# Reading a Nanobody's Grip on a Ras-Associating Domain Protein

What does a binder meet when it settles on this target? A mixed surface: a few strands and the loops beside them, with greasy side chains next to acidic and basic ones, and stretches of exposed backbone that can take hydrogen bonds. The target is a Ras-associating domain-containing protein from Psathyrellaceae, and the sequence here may be only one domain of it. The binder is a nanobody. Everything below, structures and binding effects alike, is computed; nothing has been measured.

Target sequence: MPSASHNPLPLVRIVATWNGEEYAIVDLTGTCAGSKIRDQILYKLQVPLESRADYFIYLSEIGSLAIGTPLNDEQLYYVCAERGDPSGSLKFFVSKSAYM

Starting nanobody: QVQLQESGGGLVQAGGSLRLSCTYSGQTSNIFMMGWFRQAPGKERETVATIILESGSAQYADAVKGRFTISRDNAKDTVYLEMNSLKPEDTAVYYCASLVERDGIIKYENWGQGTQVTVSS

Backbone model:
Amino acid sequence: MPSASHNPLPLVRIVATWNGEEYAIVDLTGTCAGSKIRDQILYKLQVPLESRADYFIYLSEIGSLAIGTPLNDEQLYYVCAERGDPSGSLKFFVSKSAYM
Amino acid sequence: QVQLQESGGGLVQAGGSLRLSCTYSGQTSNIFMMGWFRQAPGKERETVATIILESGSAQYADAVKGRFTISRDNAKDTVYLEMNSLKPEDTAVYYCASLVERDGIIKYENWGQGTQVTVSS
């Protein structure tokens, strides 16, 4: 099921990590759906297409990897629109381990 | 390769202040972010503060919010950690580190040797 389409994001870059040590820079400028944001993040982290459904995306801050519960596509779009900036301040953590 | 040199550590009484400096040199054009980390004896290293060099955007660990300030001077290739209202639990070796961007991937590449901060009660 595709996400609802929204206004294209302005000039937004984010960073995403699966290990807290390497971060992928993802340019989300012009992206209009959380499902597309998710695809771009997982692509940059080199997650194979057939495995992407097994991964979860969380907000991240320094000192913590995952914060809160996994973001769904709508939440992912709105956090990028609200908190995203051109410099890459917004961080996400990506994990397969939410099976717990 | 990036070389890092910390300075400014020392002994200070609780409630006091210190300013740490980290000068970076070498292949610095790809540094995306600088960070300060600390490690107390018998504990794991923890993140204290980070700063994105391009924008100056800073983030802080909860334990230091409101007391510590990270800043940068890009003209001097230096990052600072101003530590105020110091507590004995801030006692640690403080390290700076650089996160370097290559081909859209950012990773920690270099760490300083560390500078000791000791806060006495």
């Amino acid at each position: 099921m595709p996400s609802a389409s929204h206004n294209p994001l302005p000039l937004v870059r984010i960073v995403a990590t699966w290990n807290g040590e390497e971060y992928a820079i993802v340019d989300l400028t012009g992206t209009c759906a959380g499902s597309k944001i998710r695809d771009q993040i997982l692509y940059k982290l080199q997650v194979p297409l057939e495995s992407r459904a097994d991964y979860f995306i969380y907000l991240s801050e320094i000192g913590s990897l995952a914060i809160g519960t996994p973001l769904n596509d709508e939440q992912l779009y709105y956090v990028c629109a609200e908190r995203g900036d051109p410099s890459g301040s917004l961080k996400f953590f990506v994990s397969k381990s939410a099976y717990m | 390769q990036v070389q890092l040199q910390e300075s400014g550590g020392g002994l200070v009484q609780a409630g006091g202040s210190l300013r740490l400096s980290c000068t970076y040199s070498g292949q610095t054009s790809n540094i995306f972010m600088m960070g300060w980390f600390r490690q107390a004896p018998g504990k794991e290293r923890e993140t204290v503060a980070t700063i994105i060099l391009e924008s100056g955007s800073a983030q802080y660990a909860d334990a230091v919010k409101g007391r510590f300030t990270i800043s940068r001077d890009n003209a001097k290739d230096t990052v600072y950690l101003e530590m105020n209202s110091l507590k004995p639990e801030d006692t640690a070796v403080y390290y700076c580190a650089s996160l370097v961007e290559r081909d859209g991937i950012i990773k920690y590449e270099n760490w300083g040797q560390g500078t000791q901060v000791t806060v006495s009660s």

Residues are numbered sequentially along each chain, not by an antibody scheme. On the target, the strands supply Arg13, Val15, Glu22, Tyr23, Ala24, Ile25 and Lys91. The loops supply Gly20, Glu21, Glu61, Ile62, Gly63, Pro86, Ser87, Gly88 and Ser89. Which binder side chains suit them? Each variant is one answer, built on the running best.

## 1. Tyr108→Arg

Residue 108 sits in CDR3. In the starting model the nanobody is not placed with confidence, so no contact can be assigned to Tyr108. Does Tyr108→Arg make the binder stick better to the target?

Yes, the prediction is improved binding, and Arg108 joins the running best. The new side chain makes only light contact with the target's Glu21. Opposite charges may help here, though so slight a touch explains little.

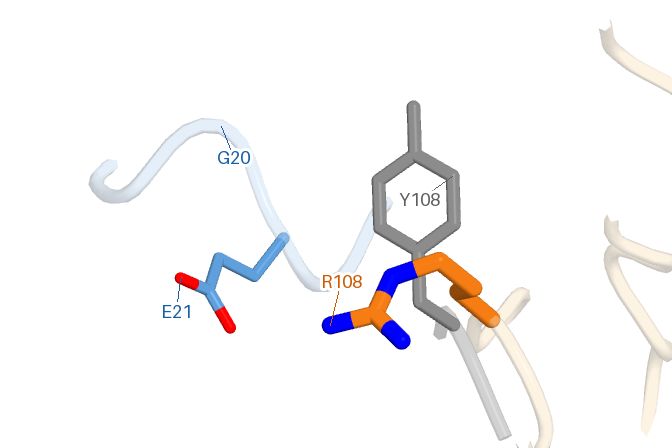
Close-up of Tyr108→Arg, with the old side chain in gray, the new one in orange, and target residues Gly20 and Glu21 in blue. In every panel, a dashed line is a polar contact in that particular model; the text counts only contacts that most of the models share.

## 2. Gly104→Ser

Gly104, also in CDR3, forms a backbone-to-backbone hydrogen bond with the target's Ile25. How does the Gly104→Ser variant compare with the running best in its affinity for the target?

It is predicted to fall short, so Gly104 stays. Ser104 has no confidently modelled contact. Glycine has no side chain, and perhaps even serine's small one is unwelcome where the two backbones meet.

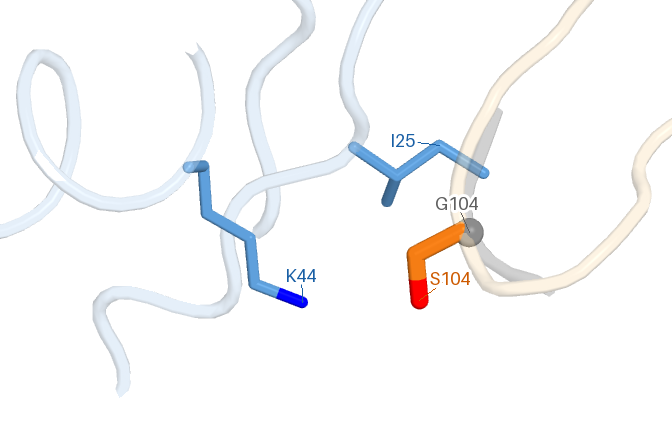
Close-up of Gly104→Ser, with target residues Ile25 and Lys44.

## 3. Phe32→Thr

Now CDR1. Phe32 lightly touches Ile25, Ser87 and Gly88 of the target. Would Phe32→Thr tighten or loosen the grip?

Loosen it, and by a large margin, according to the prediction; Phe32 is kept. Thr32 has no confident contact at all. The likely loss is the broad aromatic surface, which a small, more polar side chain cannot replace.

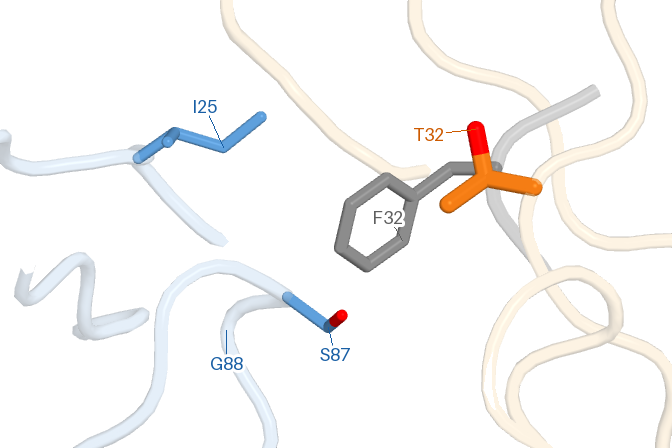
Close-up of Phe32→Thr, with target residues Ile25, Ser87 and Gly88.

## 4. Phe32→Tyr with Arg108→Phe

Here two loops change together. Phe32 has the light contacts just described, and Arg108 brushes Glu21. If both changes are made, would you call the result a stronger or weaker binder?

Stronger, by prediction, and both changes are carried forward. Tyr32's side chain hydrogen-bonds to the backbone of Ser87 and Gly88, while Phe108 lightly touches Gly20, Glu21 and Ile62. Elsewhere, the binder's Met33 and Phe37 now pack against Ile62 and Thr47 hydrogen-bonds to its backbone, while Gln59 leaves Ile62 and Ile106 leaves Tyr23. Tyrosine's added hydroxyl plausibly helps, but the pair cannot be credited separately.

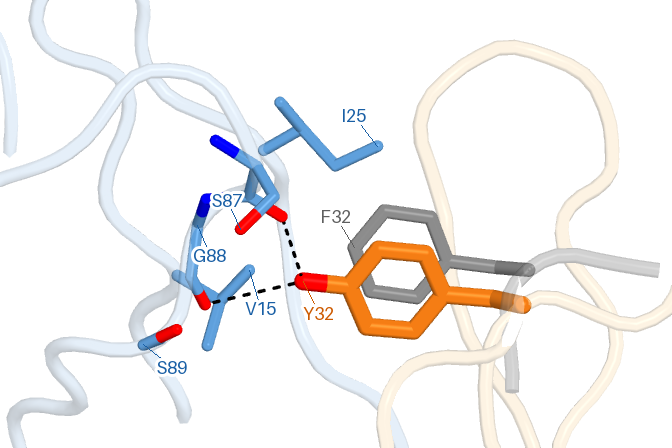
Close-up of Phe32→Tyr, with target residues Val15, Ile25, Ser87, Gly88 and Ser89.

## 5. Ile105→Met

Ile105 in CDR3 packs against the target's Glu22 and Ala24. If we make Ile105→Met, do we lose affinity?

Yes, predicted affinity falls far, and Ile105 remains. Yet Met105 still packs against Glu22 and Ala24, and adds Tyr23. Tyr32 does lose its hydrogen bond to the backbone of Gly88, but the contacts hardly account for so large a drop. Methionine's greater flexibility may contribute.

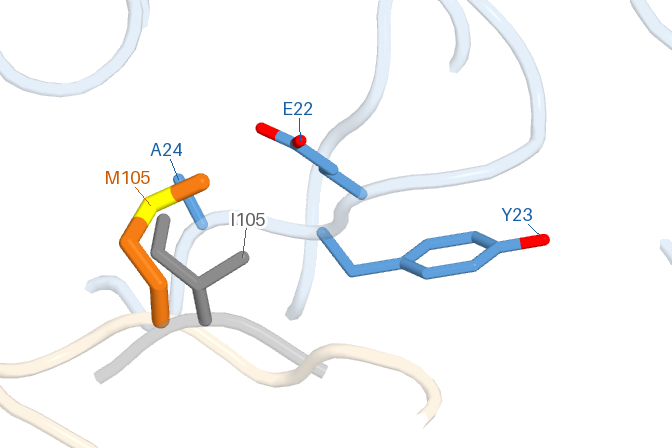
Close-up of Ile105→Met, with target residues Glu22, Tyr23 and Ala24.

## 6. Glu101→Leu

Glu101, in CDR3, packs against Ile25 of the target. A greasy neighbor seems to invite a greasy partner, so does binding survive Glu101→Leu intact?

No, it is predicted to weaken, and Glu101 stays. Leu101 still packs on Ile25, and Ile106 regains packing on Tyr23. Against that, Tyr32 loses its hydrogen bond to Gly88's backbone and Ile52 loses its packing on Ser89. The missing negative charge may matter, though no contact shows it directly.

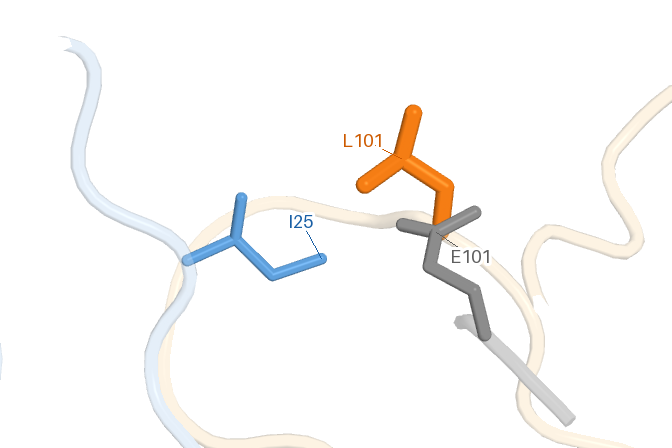
Close-up of Glu101→Leu, with target residue Ile25.

## 7. Tyr32→Trp with Met33→Tyr

Two CDR1 neighbors change at once. Tyr32 hydrogen-bonds to the backbone of Ser87 and Gly88; Met33 packs against Ile62. Do these changes make the binder stick better?

Yes, predicted binding improves, and both join the running best. Trp32 packs on Ile25 and keeps a side-chain hydrogen bond to Ser87's backbone. Tyr33 packs on Ile62 and Lys91 and hydrogen-bonds to Gly88's backbone. Gln59 gains packing on Glu61 and Leu99 on Ile62, while Ser55 loses a hydrogen bond to Ser87. Larger aromatic surface with polar groups still available is a reasonable explanation for the pair, not for either change alone.

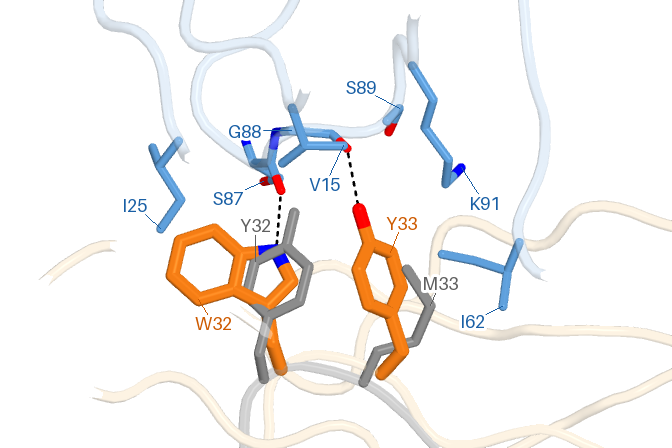
Close-up of Tyr32→Trp and Met33→Tyr, with target residues Val15, Ile25, Ile62, Ser87, Gly88, Ser89 and Lys91.

## 8. Tyr33→Met with Ile106→Ser

Tyr33 has the contacts just gained. Ile106, in CDR3, packs on Ile25 and shares a backbone-to-backbone hydrogen bond with Tyr23. How does a variant changing both compare with the running best?

It falls far short in predicted affinity, and neither change is kept. The modelled pose shifts: Met33 has no steady contact, and Ser106 keeps the backbone bond but not the packing. Trp32 gains packing on Arg13, Ser87 and Gly88 but loses its hydrogen bond, and Phe37 and Thr47 let go of Ile62. Lost greasy and aromatic surface fits the result, but the two changes cannot be separated here.

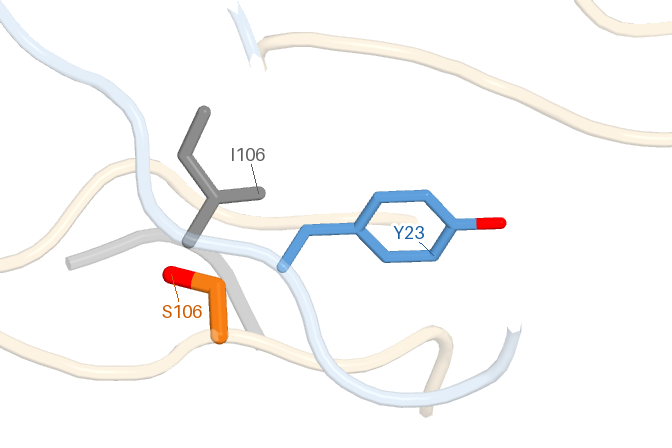
Close-up of Ile106→Ser, with the old binder laid onto the new pose and target residue Tyr23.

## 9. Gln59→Ile

Gln59, in CDR2, hydrogen-bonds to Glu61, Lys91 and the backbone of Ser89, and packs on Glu61. Would Gln59→Ile tighten or loosen the grip?

Tighten it, the prediction says, and Ile59 joins the running best. Ile59 keeps only the packing on Glu61. Trp32 loses its hydrogen bond to Ser87's backbone but now packs on Arg13, Ser87 and Gly88. Perhaps burying a greasy side chain costs less than burying a polar one, though the local contacts alone would not suggest a gain.

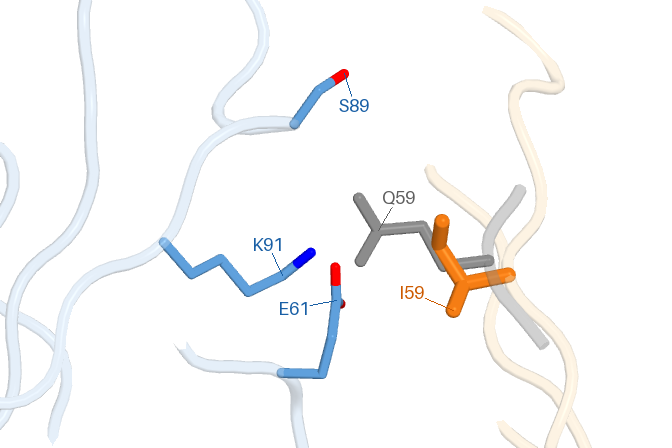
Close-up of Gln59→Ile, with target residues Glu61, Ser89 and Lys91.

## 10. Gly104→Phe with Ile106→Trp

Gly104 holds its backbone bond to Ile25; Ile106 holds its own to Tyr23 and packs on Ile25. If both become large aromatics, is the result a stronger or weaker binder?

Much weaker, by prediction, so both originals stay. Neither Phe104 nor Trp106 has a confident contact. Sheer bulk is the likely problem, but the shares of blame are unknown.

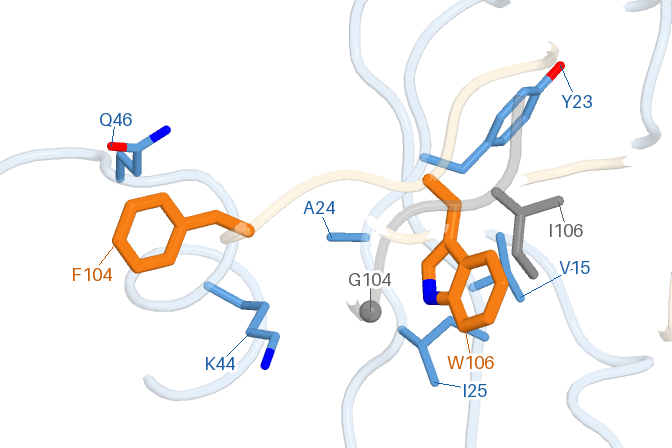
Close-up of Gly104→Phe and Ile106→Trp, with target residues Val15, Tyr23, Ala24, Ile25, Lys44 and Gln46.

## 11. Ser57→Asn

Ser57, in CDR2, only grazes the target's Ser89. If we make Ser57→Asn, do we lose affinity?

No, predicted affinity is about the same, and with no gain the running best keeps Ser57. Asn57 hydrogen-bonds to Asp85 and Ser89, while Trp32 loses its packing on Gly88. New polar contacts may simply be offset by that loss and by the cost of giving up water.

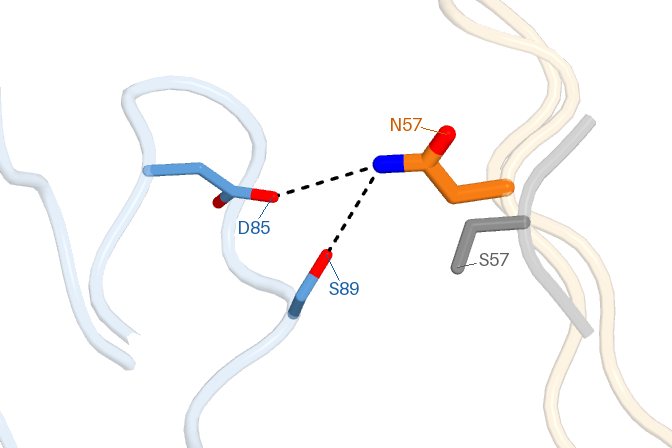
Close-up of Ser57→Asn, with target residues Asp85 and Ser89.

## 12. Glu101→Asp

Return to Glu101, packed on Ile25. This time the charge is kept and the side chain shortened. Does binding survive Glu101→Asp intact?

No, it is predicted to weaken greatly, and Glu101 stays again. Asp101 makes only slight contact with Ile25. Trp32 regains its hydrogen bond to Ser87's backbone but loses packing on Arg13 and Gly88, and Tyr33 loses packing on Gly88. Length appears to matter, as charge alone does not rescue the position.

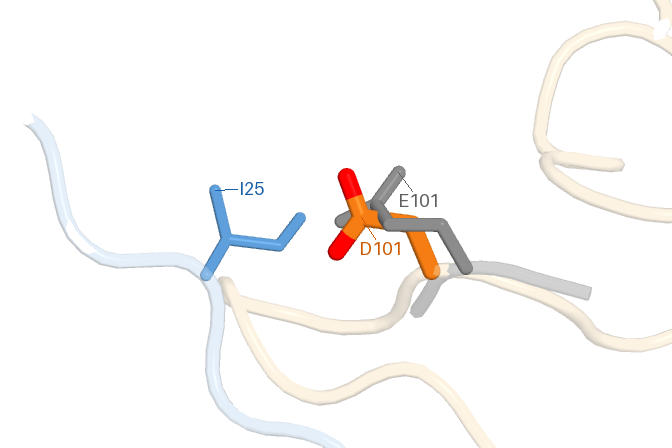
Close-up of Glu101→Asp, with target residue Ile25.

## 13. Ile52→Thr with Gly104→Phe

Ile52, in CDR2, packs on Ser87 and Ser89; Gly104 keeps its backbone bond to Ile25. Do these two changes make the binder stick better?

No, predicted binding is far worse, and neither is adopted. Neither new residue has a confident contact. Less greasy surface at 52 and more bulk at 104 could each hurt, and this variant cannot say which dominates.

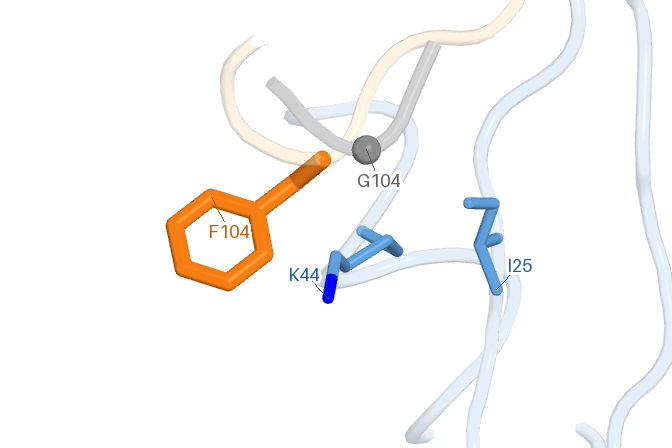
Close-up of Gly104→Phe, with target residues Ile25 and Lys44.

## 14. Tyr33→Met

Now Tyr33→Met stands alone. Tyr33 packs on Ile62, Gly88 and Lys91 and hydrogen-bonds to Gly88's backbone. How does the variant compare with the running best?

Its predicted affinity falls far short, so Tyr33 stays. Met33 still packs on Ile62 and Lys91, but both contacts with Gly88 are gone. Trp32 gives up Arg13, Ile25 and Ser87 for Val15, and Ser57 gains a hydrogen bond to Ser89. Methionine has neither the ring nor the hydroxyl, which probably explains much of the loss.

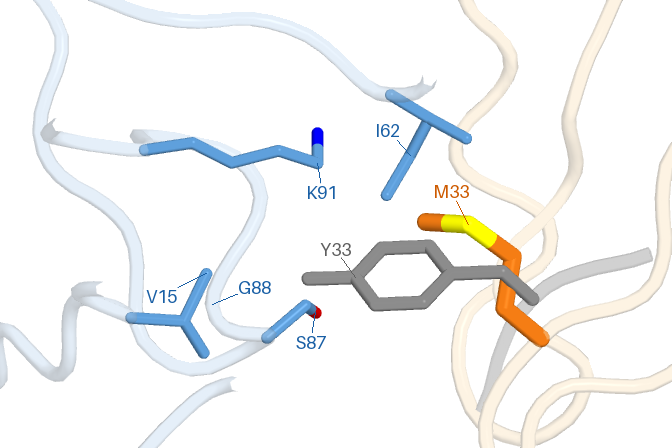
Close-up of Tyr33→Met, with target residues Val15, Ile62, Ser87, Gly88 and Lys91.

## 15. Ile106→Val

Ile106 packs on Ile25 and shares its backbone bond with Tyr23. Would the small trim of Ile106→Val tighten or loosen the grip?

Loosen it, by a large predicted margin; Ile106 is retained. Val106 keeps the same listed contacts, so they do not explain the result. Valine is slightly smaller, and poorer filling of the space is a tentative reason.

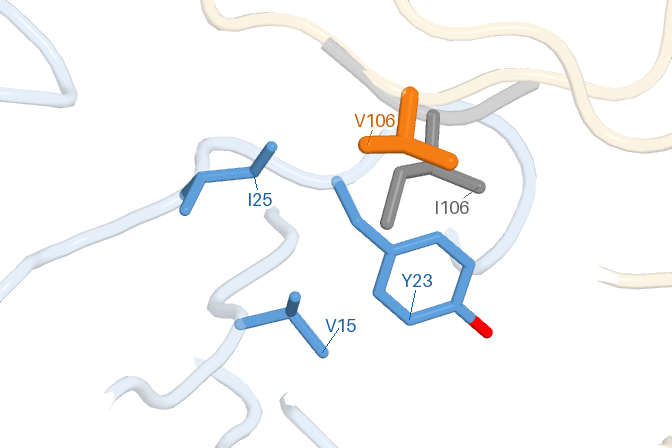
Close-up of Ile106→Val, with target residues Val15, Tyr23 and Ile25.

## 16. Lys107→His with Phe108→Met

Lys107 packs on Glu22 and Phe108 on Ile62, both from CDR3. If both change, is the result a stronger or weaker binder?

Weaker, by prediction, and both originals stay. His107 packs on Glu22 and adds a hydrogen bond to it. Met108 loses Ile62 but forms a backbone-to-backbone hydrogen bond with Glu21. Trp32 regains its bond to Ser87's backbone yet loses packing on Arg13 and Gly88, and Tyr33 loses Gly88. The lost aromatic packing may outweigh the new polar contacts, but the pair is not separable.

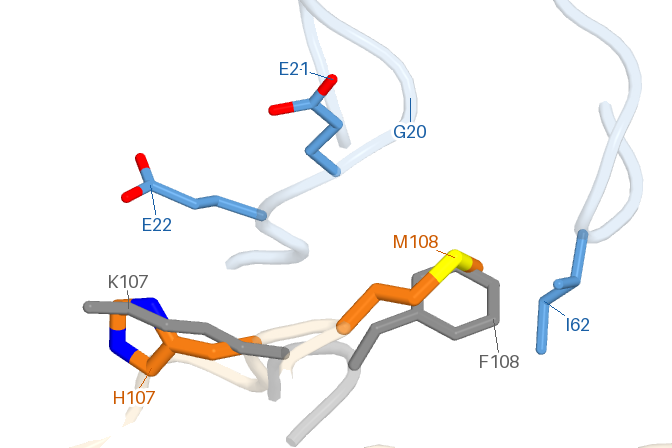
Close-up of Lys107→His and Phe108→Met, with target residues Gly20, Glu21, Glu22 and Ile62.

## What this target wants from a binder

The overall best is the variant reached with Gln59→Ile. It differs from the start by Trp32, Tyr33, Ile59 and Phe108, and is predicted to bind far better, with a confidently modelled interface.

Final nanobody: QVQLQESGGGLVQAGGSLRLSCTYSGQTSNIWYMGWFRQAPGKERETVATIILESGSAIYADAVKGRFTISRDNAKDTVYLEMNSLKPEDTAVYYCASLVERDGIIKFENWGQGTQVTVSS

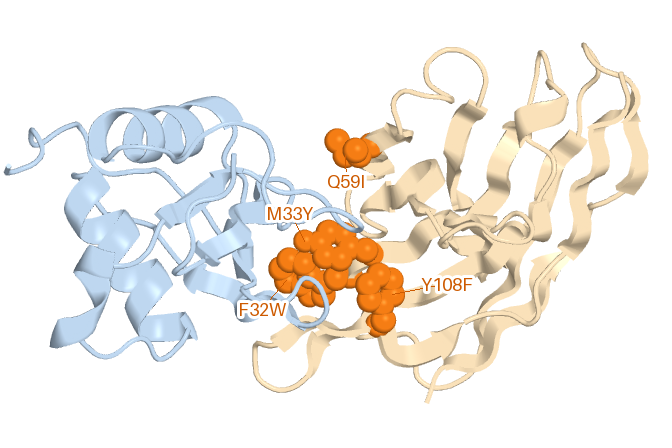
The whole final complex, target in pale blue and binder in pale orange, with the side chains that differ from the start as orange spheres.

So what do the predictions favor? In CDR1, aromatic side chains. Position 32 suffers badly with threonine, and tryptophan serves in the best design, though it arrived together with Tyr33. Position 33 wants tyrosine, which reaches Ile62, Gly88 and Lys91; methionine alone costs a great deal.

In CDR2, isoleucine at 59 is favored over glutamine, even at the price of hydrogen bonds. Position 57 tolerates serine or asparagine. Ile52 looks worth keeping, but its only test was shared with a change at 104.

CDR3 is the least forgiving. Keep isoleucine at 105 and 106, where even methionine and valine, respectively, are predicted to be costly. Keep glutamate at 101, since neither a greasy replacement nor a shorter acid serves. Keep glycine at 104: serine alone hurts, and phenylalanine appears only in poor pairs. At 108, arginine improves on the original tyrosine and phenylalanine sits in the best design, but its own contribution was never isolated; nor was that of Lys107.

Above all, avoid bulk where backbones meet, avoid trimming the greasy and aromatic contacts around Ile25 and Ile62, and do not assume that an added hydrogen bond means a predicted gain.